The target is large ribosomal subunit protein uL24 from Similichlamydia.

Target sequence: MSAKWIRVGDLVRILSGKDKGKTGKVLARKGLRVVVEGMNKKTKHVKKSGPEGKGSILSIESPVHISNVSLCFEDGSLLKLRVREHVSGTKELIWTNVSGEVQVFRTIRKARVVTV

Starting minibinder sequence: MSEETRARFDLIFAELAGDLTPAEKLEFLEELEEEAREAEGEELREFREFLRYEKRRLREELEEERERAARGQ

Predicted complex (target, then binder):
Amino acid sequence: MSAKWIRVGDLVRILSGKDKGKTGKVLARKGLRVVVEGMNKKTKHVKKSGPEGKGSILSIESPVHISNVSLCFEDGSLLKLRVREHVSGTKELIWTNVSGEVQVFRTIRKARVVTV
Amino acid sequence: MSEETRARFDLIFAELAGDLTPAEKLEFLEELEEEAREAEGEELREFREFLRYEKRRLREELEEERERAARGQ
């Protein structure tokens, strides 16, 4: 599973549960948990903001385990990515289309920081 | 950024990262901001606004903590 490549802004498909088959953009990730826009919503009550004396009700995306999502194309079909490294050290995430042609999904810029 | 959008992000991050210290949360938000820099979409624009707001708040909290520690030596 190519879970380490899931980043904020990536499109993913939900693989299980009530949202199975739906797609959404990743809003946040921490470790093995991801928050996906529009997915795994839970009802939350927040403090009232007016003179009516009633609080607001919000539907908020809750984290899901990363094993329940997969990178996908806009049509919802799943991406199977691998890394291609150039002699320059530039890395690319690539996939192979149905015709057997290699396509670039994302170019990974080298981090200028110490460890990644 | 709307009040509803802010409340949404507050609750999302409380569930995702509520166990982090302010310093750890700031580092986490900086990582998310870097990832979001290459992403596009209106949702991510509001997300970036939230990150700037929350980072400022956390930095102020950390500065107050450092000032208190300096006085209490």
């Amino acid at each position: 599973m190519s879970a380490k490549w899931i980043r904020v802004g990536d499109l993913v498909r939900i693989l299980s549960g009530k949202d199975k088959g739906k797609t959404g953009k990743v809003l946040a990730r921490k470790g093995l948990r991801v928050v996906v826009e529009g997915m795994n919503k839970k009802t939350k009550h927040v403090k009232k903001s007016g003179p009516e004396g009633k609080g607001s009700i919000l539907s908020i995306e809750s984290p899901v385990h990363i094993s329940n999502v997969s990178l996908c194309f806009e049509d919802g079909s799943l991406l199977k990515l691998r890394v291609r490294e150039h002699v320059s050290g530039t890395k690319e995430l690539i996939w192979t289309n149905v015709s057997g042609e290699v396509q670039v999904f994302r170019t990974i810029r080298k981090a200028r920081v110490v460890t990644v | 950024m709307s009040e509803e959008t802010r409340a949404r992000f507050d609750l999302i991050f409380a569930e995702l990262a509520g166990d982090l210290t302010p310093a750890e949360k700031l580092e986490f938000l900086e990582e998310l901001e870097e990832e979001a820099r290459e992403a596009e979409g209106e949702e991510l624009r509001e997300f970036r606004e939230f990150l700037r707001y929350e980072k400022r708040r956390l930095r102020e909290e950390l500065e107050e903590e450092r000032e208190r520690a300096a006085r209490g030596q």

All structures and effects on binding described here were computed, not measured.

## Mutant 1

The A7L/F28Y/R37M/K55I variant gained predicted affinity and became the reference. Binder Y28 still lay against target R29 and K30, and added a hydrogen bond to the R29 backbone. L7 rested on target L58, which alanine had only grazed. Positions 37 and 55 made no steady contact, so the first two edits probably mattered more, though neither was isolated.

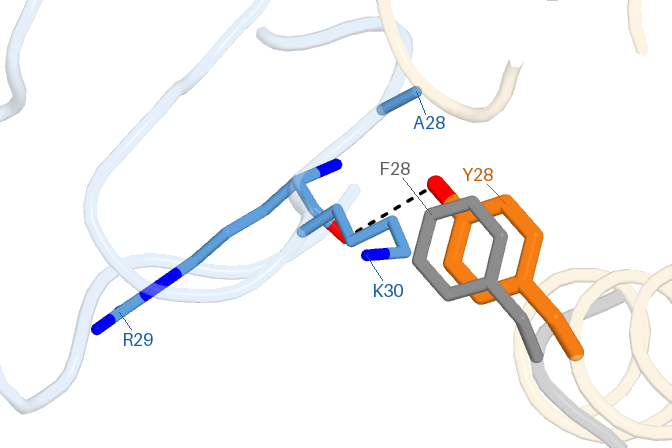
F28Y beside target A28, R29 and K30, with the old side chain gray, the new one orange and target residues blue. The close-ups each come from a single predicted structure, whose polar contacts are dashed; a bond that most other predictions lack is treated as absent in the text.

## Mutant 2

With L7E, E35D, A36P and E43R, the modelled complex was far less stable. E7 met target V46 instead of L58. The shorter D35 paired with target R7 but lost the hydrogen bond to the V8 backbone, while R43 left target K25 for E37 and E61. Proline may also have distorted binder helix 2.

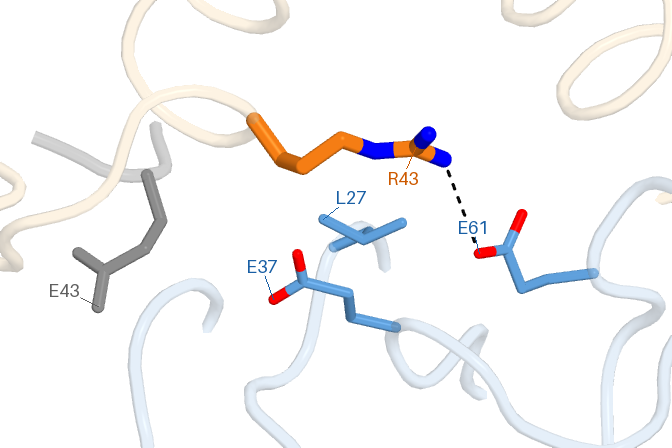
E43R near target L27, E37 and E61, with the old binder superposed on the new pose.

## Mutant 3

Bearing K25Q, E40G, E43V and F47Y, the binder was predicted to bind about as strongly, and the reference stood. Y47 gained a hydrogen bond to the backbone of target L27, but positions 40 and 43 both let go of target K25. The binder's own residue 25 had no steady contact. Gains and losses may have cancelled.

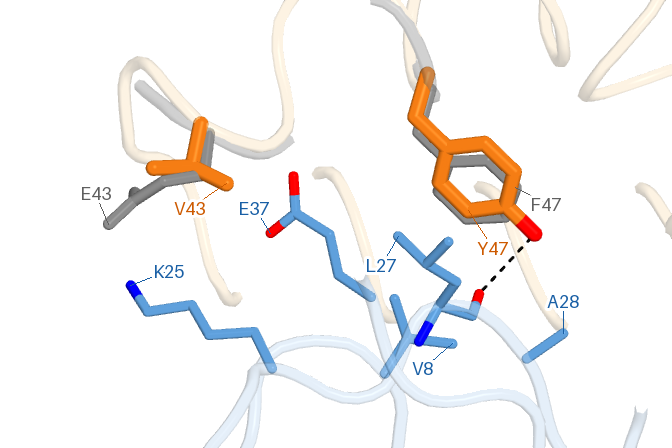
F47Y and E43V with target V8, K25, L27, A28 and E37.

## Mutant 4

The L20K/E35K/E40D/L44I variant lost much of its predicted affinity and could not be placed reliably. In the reference, binder L20 lay against target K30, and binder E35 against target R7. Both new lysines would therefore face positive charges, a plausible source of repulsion.

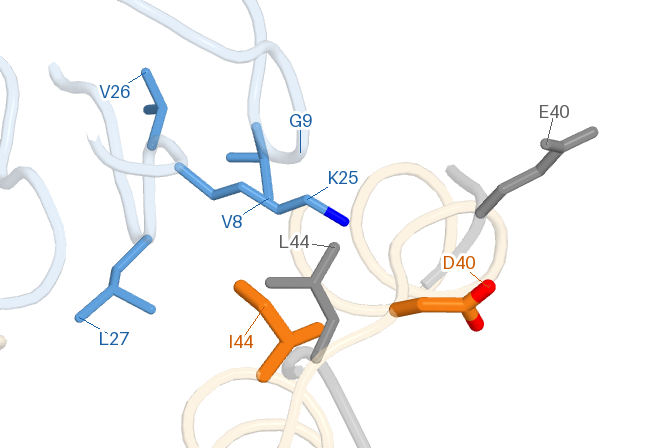
L44I and E40D with target V8, G9, K25, V26 and L27.

## Mutant 5

Once the binder acquired L16S and Y28V, the computed complex was much less stable, with no well-defined arrangement. Binder L16 had nestled among target A28, K30, R33, V35 and P63. A small, polar serine would probably leave that space unfilled, and valine cannot reproduce the tyrosine's hydrogen bond.

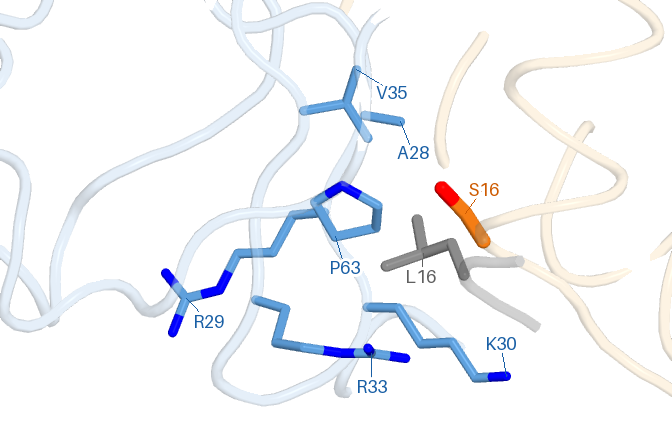
L16S among target A28, R29, K30, R33, V35 and P63.

## Mutant 6

Carrying L11P and E43R, the binder was predicted to bind less strongly. P11 still touched target I60, but other helix 1 residues lost contacts with target L58, S62 and A28, as might follow if proline disturbed the helix. R43 gave up the salt bridge to target K25. New hydrogen bonds from binder E3 to target S49 apparently did not compensate.

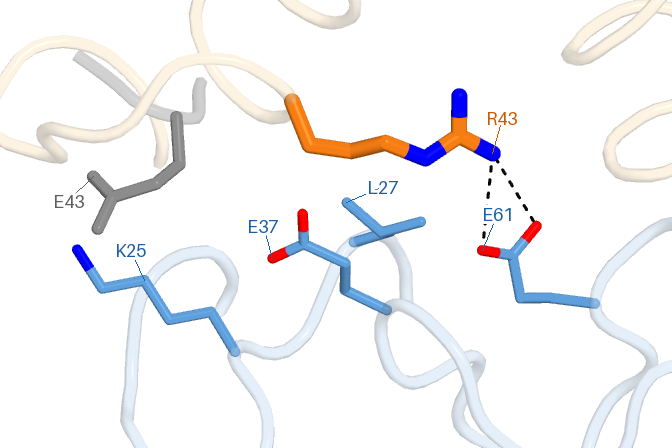
E43R with target K25, L27, E37 and E61.

## Mutant 7

Predicted affinity fell sharply for the A17N/L20Y/E35L/L44T variant, which had no dependable placement. Binder A17 and L20 had both touched target K30, where larger residues may not fit. Leucine at 35 also removed an acidic, hydrogen-bonding side chain from beside target R7 and V8.

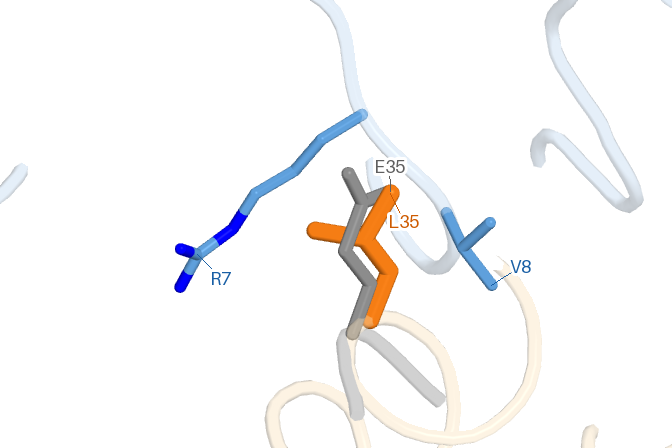
E35L beside target R7 and V8, with the variant superposed on the reference pose.

## Mutant 8

With K25Q and E38D, the modelled complex was less stable. Binder E38 had formed a salt bridge with target R7, whereas aspartate, one methylene shorter, made no steady contact. Reach thus seemed to matter as well as charge, although an indirect effect of K25Q could not be excluded.

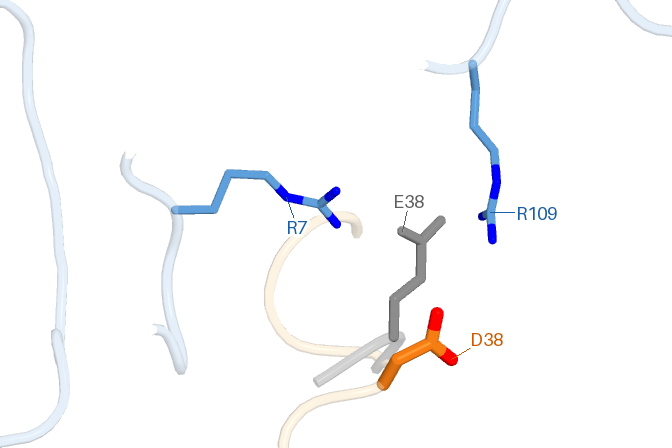
E38D with target R7 and R109.

## Mutant 9

Bearing R8G, L11W, E15L and Y28D, the binder was expected to bind far more weakly, and its position became uncertain. The edits removed the side chains behind salt bridges to target E61 and K44 and hydrogen bonds to target S62 and R29. They also put a bulky tryptophan where leucine had met target I60, so no single cause stood out.

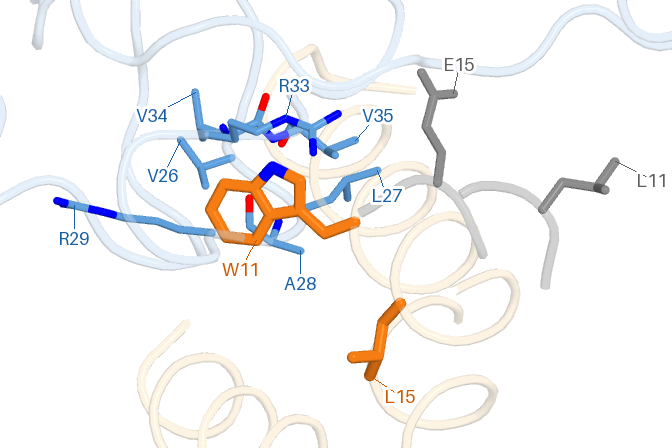
E15L and L11W, superposed on the reference pose, with target V26 to R29 and R33 to V35.

## Mutant 10

The F13Q/L16M/A36S/F47K variant suffered a large loss of predicted affinity and found no convincing binding mode. Binder F13 had covered target A28, and binder F47 had covered target V8 and L27. Polar replacements presumably suited these nonpolar surfaces poorly, though the other edits may have contributed.

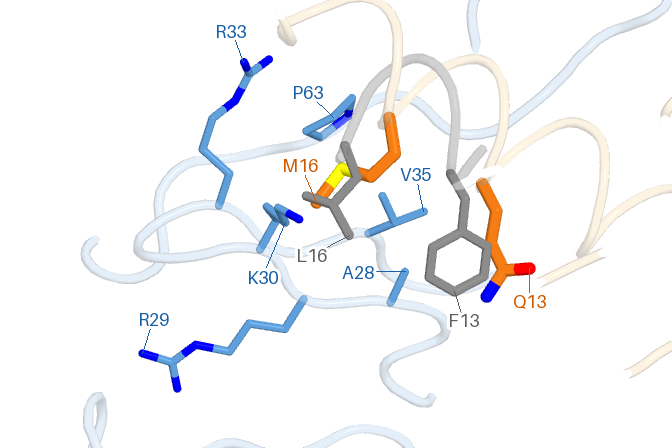
L16M and F13Q with target A28, R29, K30, R33, V35 and P63.

## Mutant 11

With E40G and F47Y, the computed complex was more stable, and this mutant became the reference. Y47 kept the ring's contacts with target V8 and L27 and added a hydrogen bond to the L27 backbone. G40 lost a backbone hydrogen bond to target K25, though glycine may have relaxed the binder's loop. Mutant 3 had contained the same pair, suggesting that K25Q, E43V or both had masked its benefit.

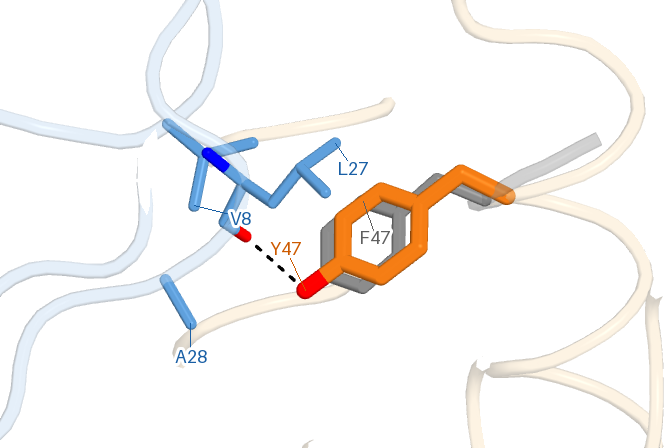
F47Y with target V8, L27 and A28.

## Mutant 12

Carrying L7I, F13M, E34L and E43Q, the binder was predicted to bind much less strongly, with no trustworthy orientation. Neutral Q43 could not keep the salt bridge to target K25. I7 and M13 remained hydrophobic, but their shapes may have fitted less well where leucine had met target V46 and L58, and phenylalanine target A28.

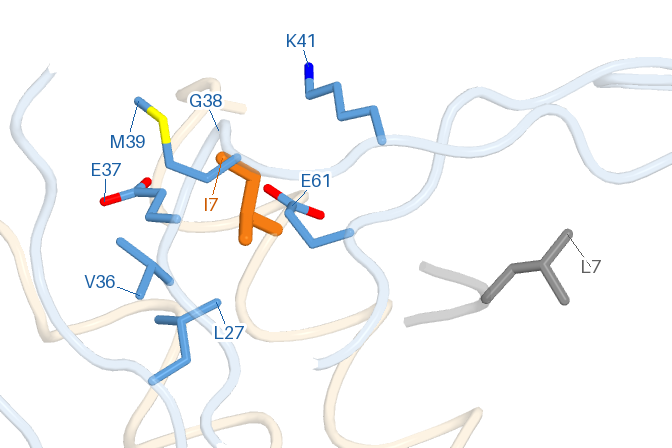
L7I, superposed on the reference pose, with target L27, V36 to M39, K41 and E61.

## Mutant 13

The L11V/L20E/A36Y/Y47F variant lost a great deal of predicted affinity. Restoring F47 removed the hydrogen bond to target L27. E20 formed a salt bridge with target K30, but binder D19 lost its own, so one pairing merely replaced another. Y36 leaned on target V8 while binder L32 left target A28, perhaps through crowding.

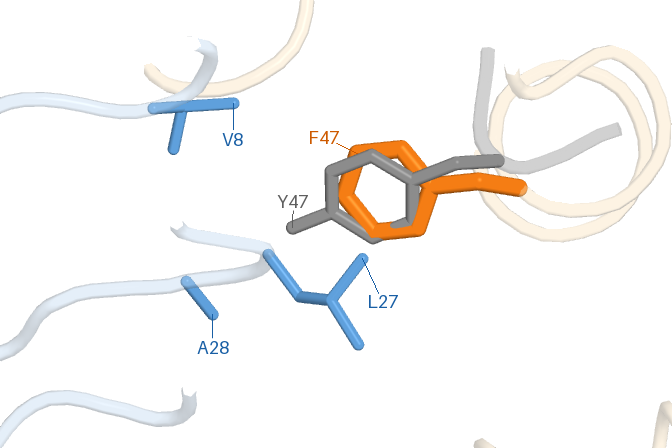
Y47F with target V8, L27 and A28.

## Mutant 14

Given F13R, L16I, A39I and E43D, the modelled complex was far less stable and its geometry unresolved. Arginine brought charge to the position facing target A28, and β-branched I16 may have fitted poorly against target V35 and P63. D43 kept its charge but had less reach toward target K25.

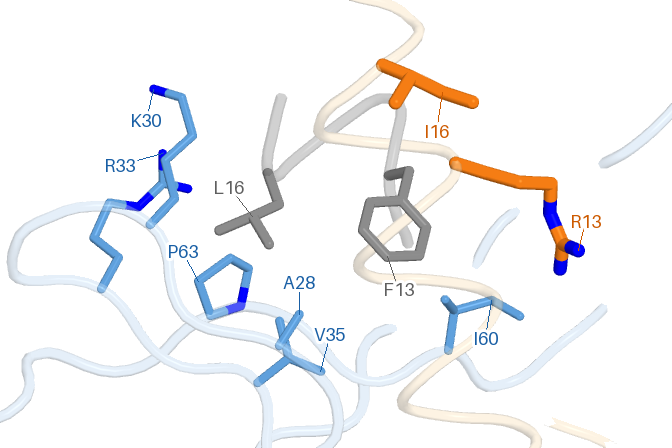
L16I and F13R, superposed on the reference pose, with target A28, K30, R33, V35, I60 and P63.

## Mutant 15

Bearing E34D and G72H, the binder bound with essentially unchanged predicted strength, and the edits were not kept. Neither position touched the target steadily before or after, which probably explains the tolerance.

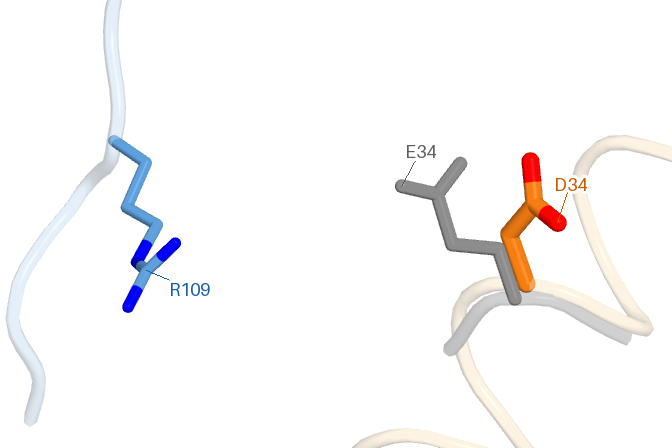
E34D with target R109.

## Mutant 16

The R8V/F13M/A17G/A36L variant had far lower predicted affinity and did not settle into a clear position. Binder R8 had both lain along target I60 and paired with target E61, a double role that valine cannot fill. The edits at 13 and 17 also altered the side chains facing target A28 and K30.

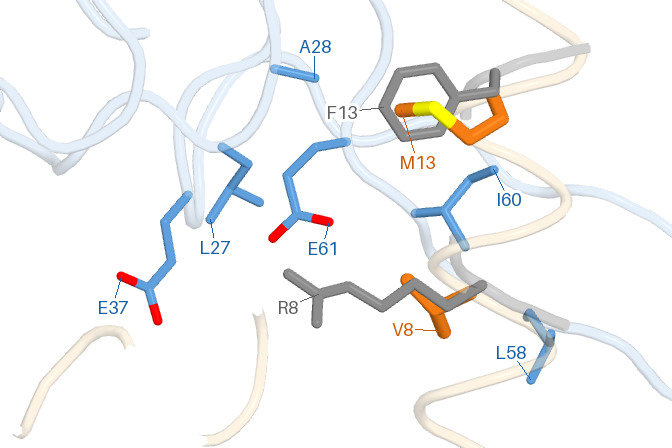
R8V and F13M with target L27, A28, E37, L58, I60 and E61.

## Mutant 17

With L20K, E34D, A39N and Y47H, the computed complex was much less stable. K20 put a positive charge close to target K30, which lost its salt bridge to binder D19. H47 kept the hydrogen bond to target L27 but no longer covered V8. These costs apparently outweighed new hydrogen bonds from binder N39 to target V8 and D10.

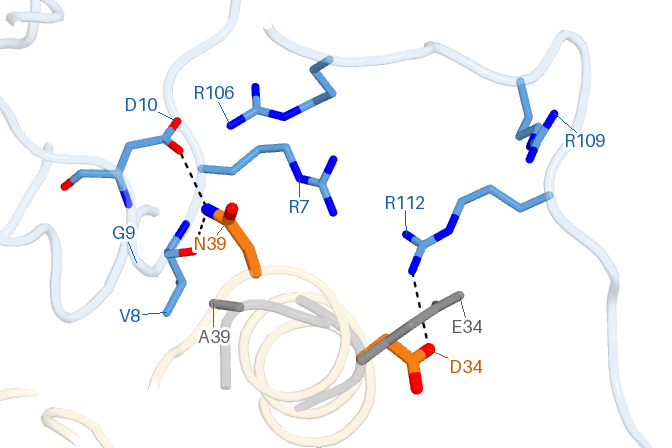
A39N and E34D with target R7 to D10, R106, R109 and R112.

## Mutant 18

Carrying K25Q, E43V, E60R and A70G, the binder was predicted to bind less strongly. Of these positions, only 43 had engaged the target steadily, and valine abolished its salt bridge to target K25. Binder E15 and D19 also lost their bonds to target S62 and K30. E43V offered the most direct explanation, but it was never tested alone.

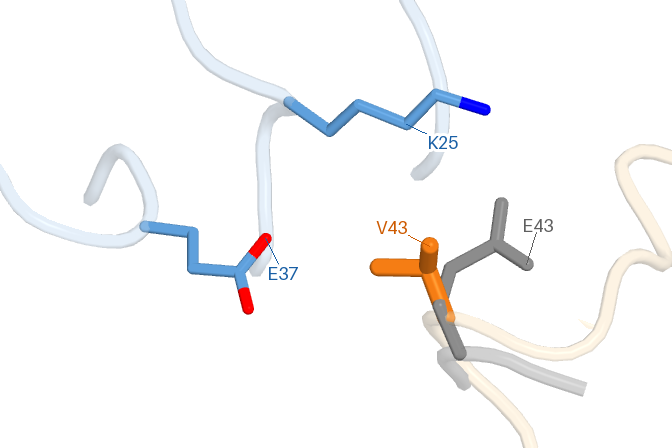
E43V with target K25 and E37.

## What the target wants

The best design was mutant 11, which carried A7L, F28Y, R37M, E40G, F47Y and K55I and was predicted to bind far better than the start.

Final sequence: MSEETRLRFDLIFAELAGDLTPAEKLEYLEELEEEAMEAGGEELREYREFLRYEIRRLREELEEERERAARGQ

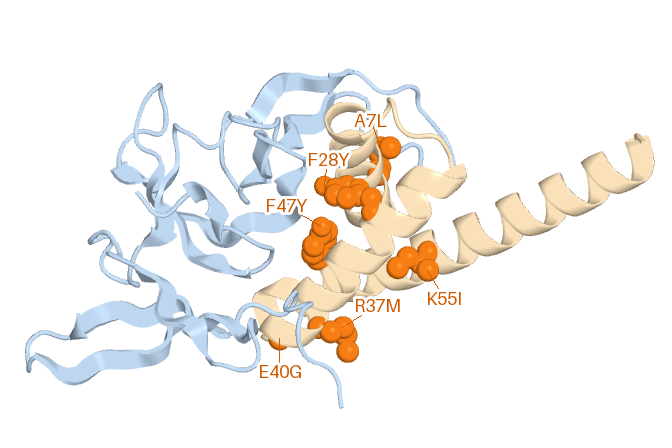
The final complex, with the target pale blue, the binder pale orange and side chains that differ from the start as orange spheres.

The predictions favored nonpolar side chains laid across the target's strands. Binder L7, L11 and I12 covered target V46, L58 and I60, binder L16 met target V35 and P63, and binder F13 and L32 met target A28. They also favored designs with tyrosine at 28 and 47, where the ring made contact and the hydroxyl could bond to the target's backbone at R29 and L27.

Around this core, the preference was for complementary charges with enough reach. Binder R8, D19, E38 and E43 paired with target E61, K30, R7 and K25, respectively, while binder E15 and E35 hydrogen-bonded to target S62 and V8.

The predictions argued against lysine at binder positions 20 and 35, shorter acids at 35, 38 and 43, loss of the charge at 43, polar residues at 7, 13 and 16, and proline within the contacting helices. Because every mutant combined several edits, these preferences for individual residues remain inferences.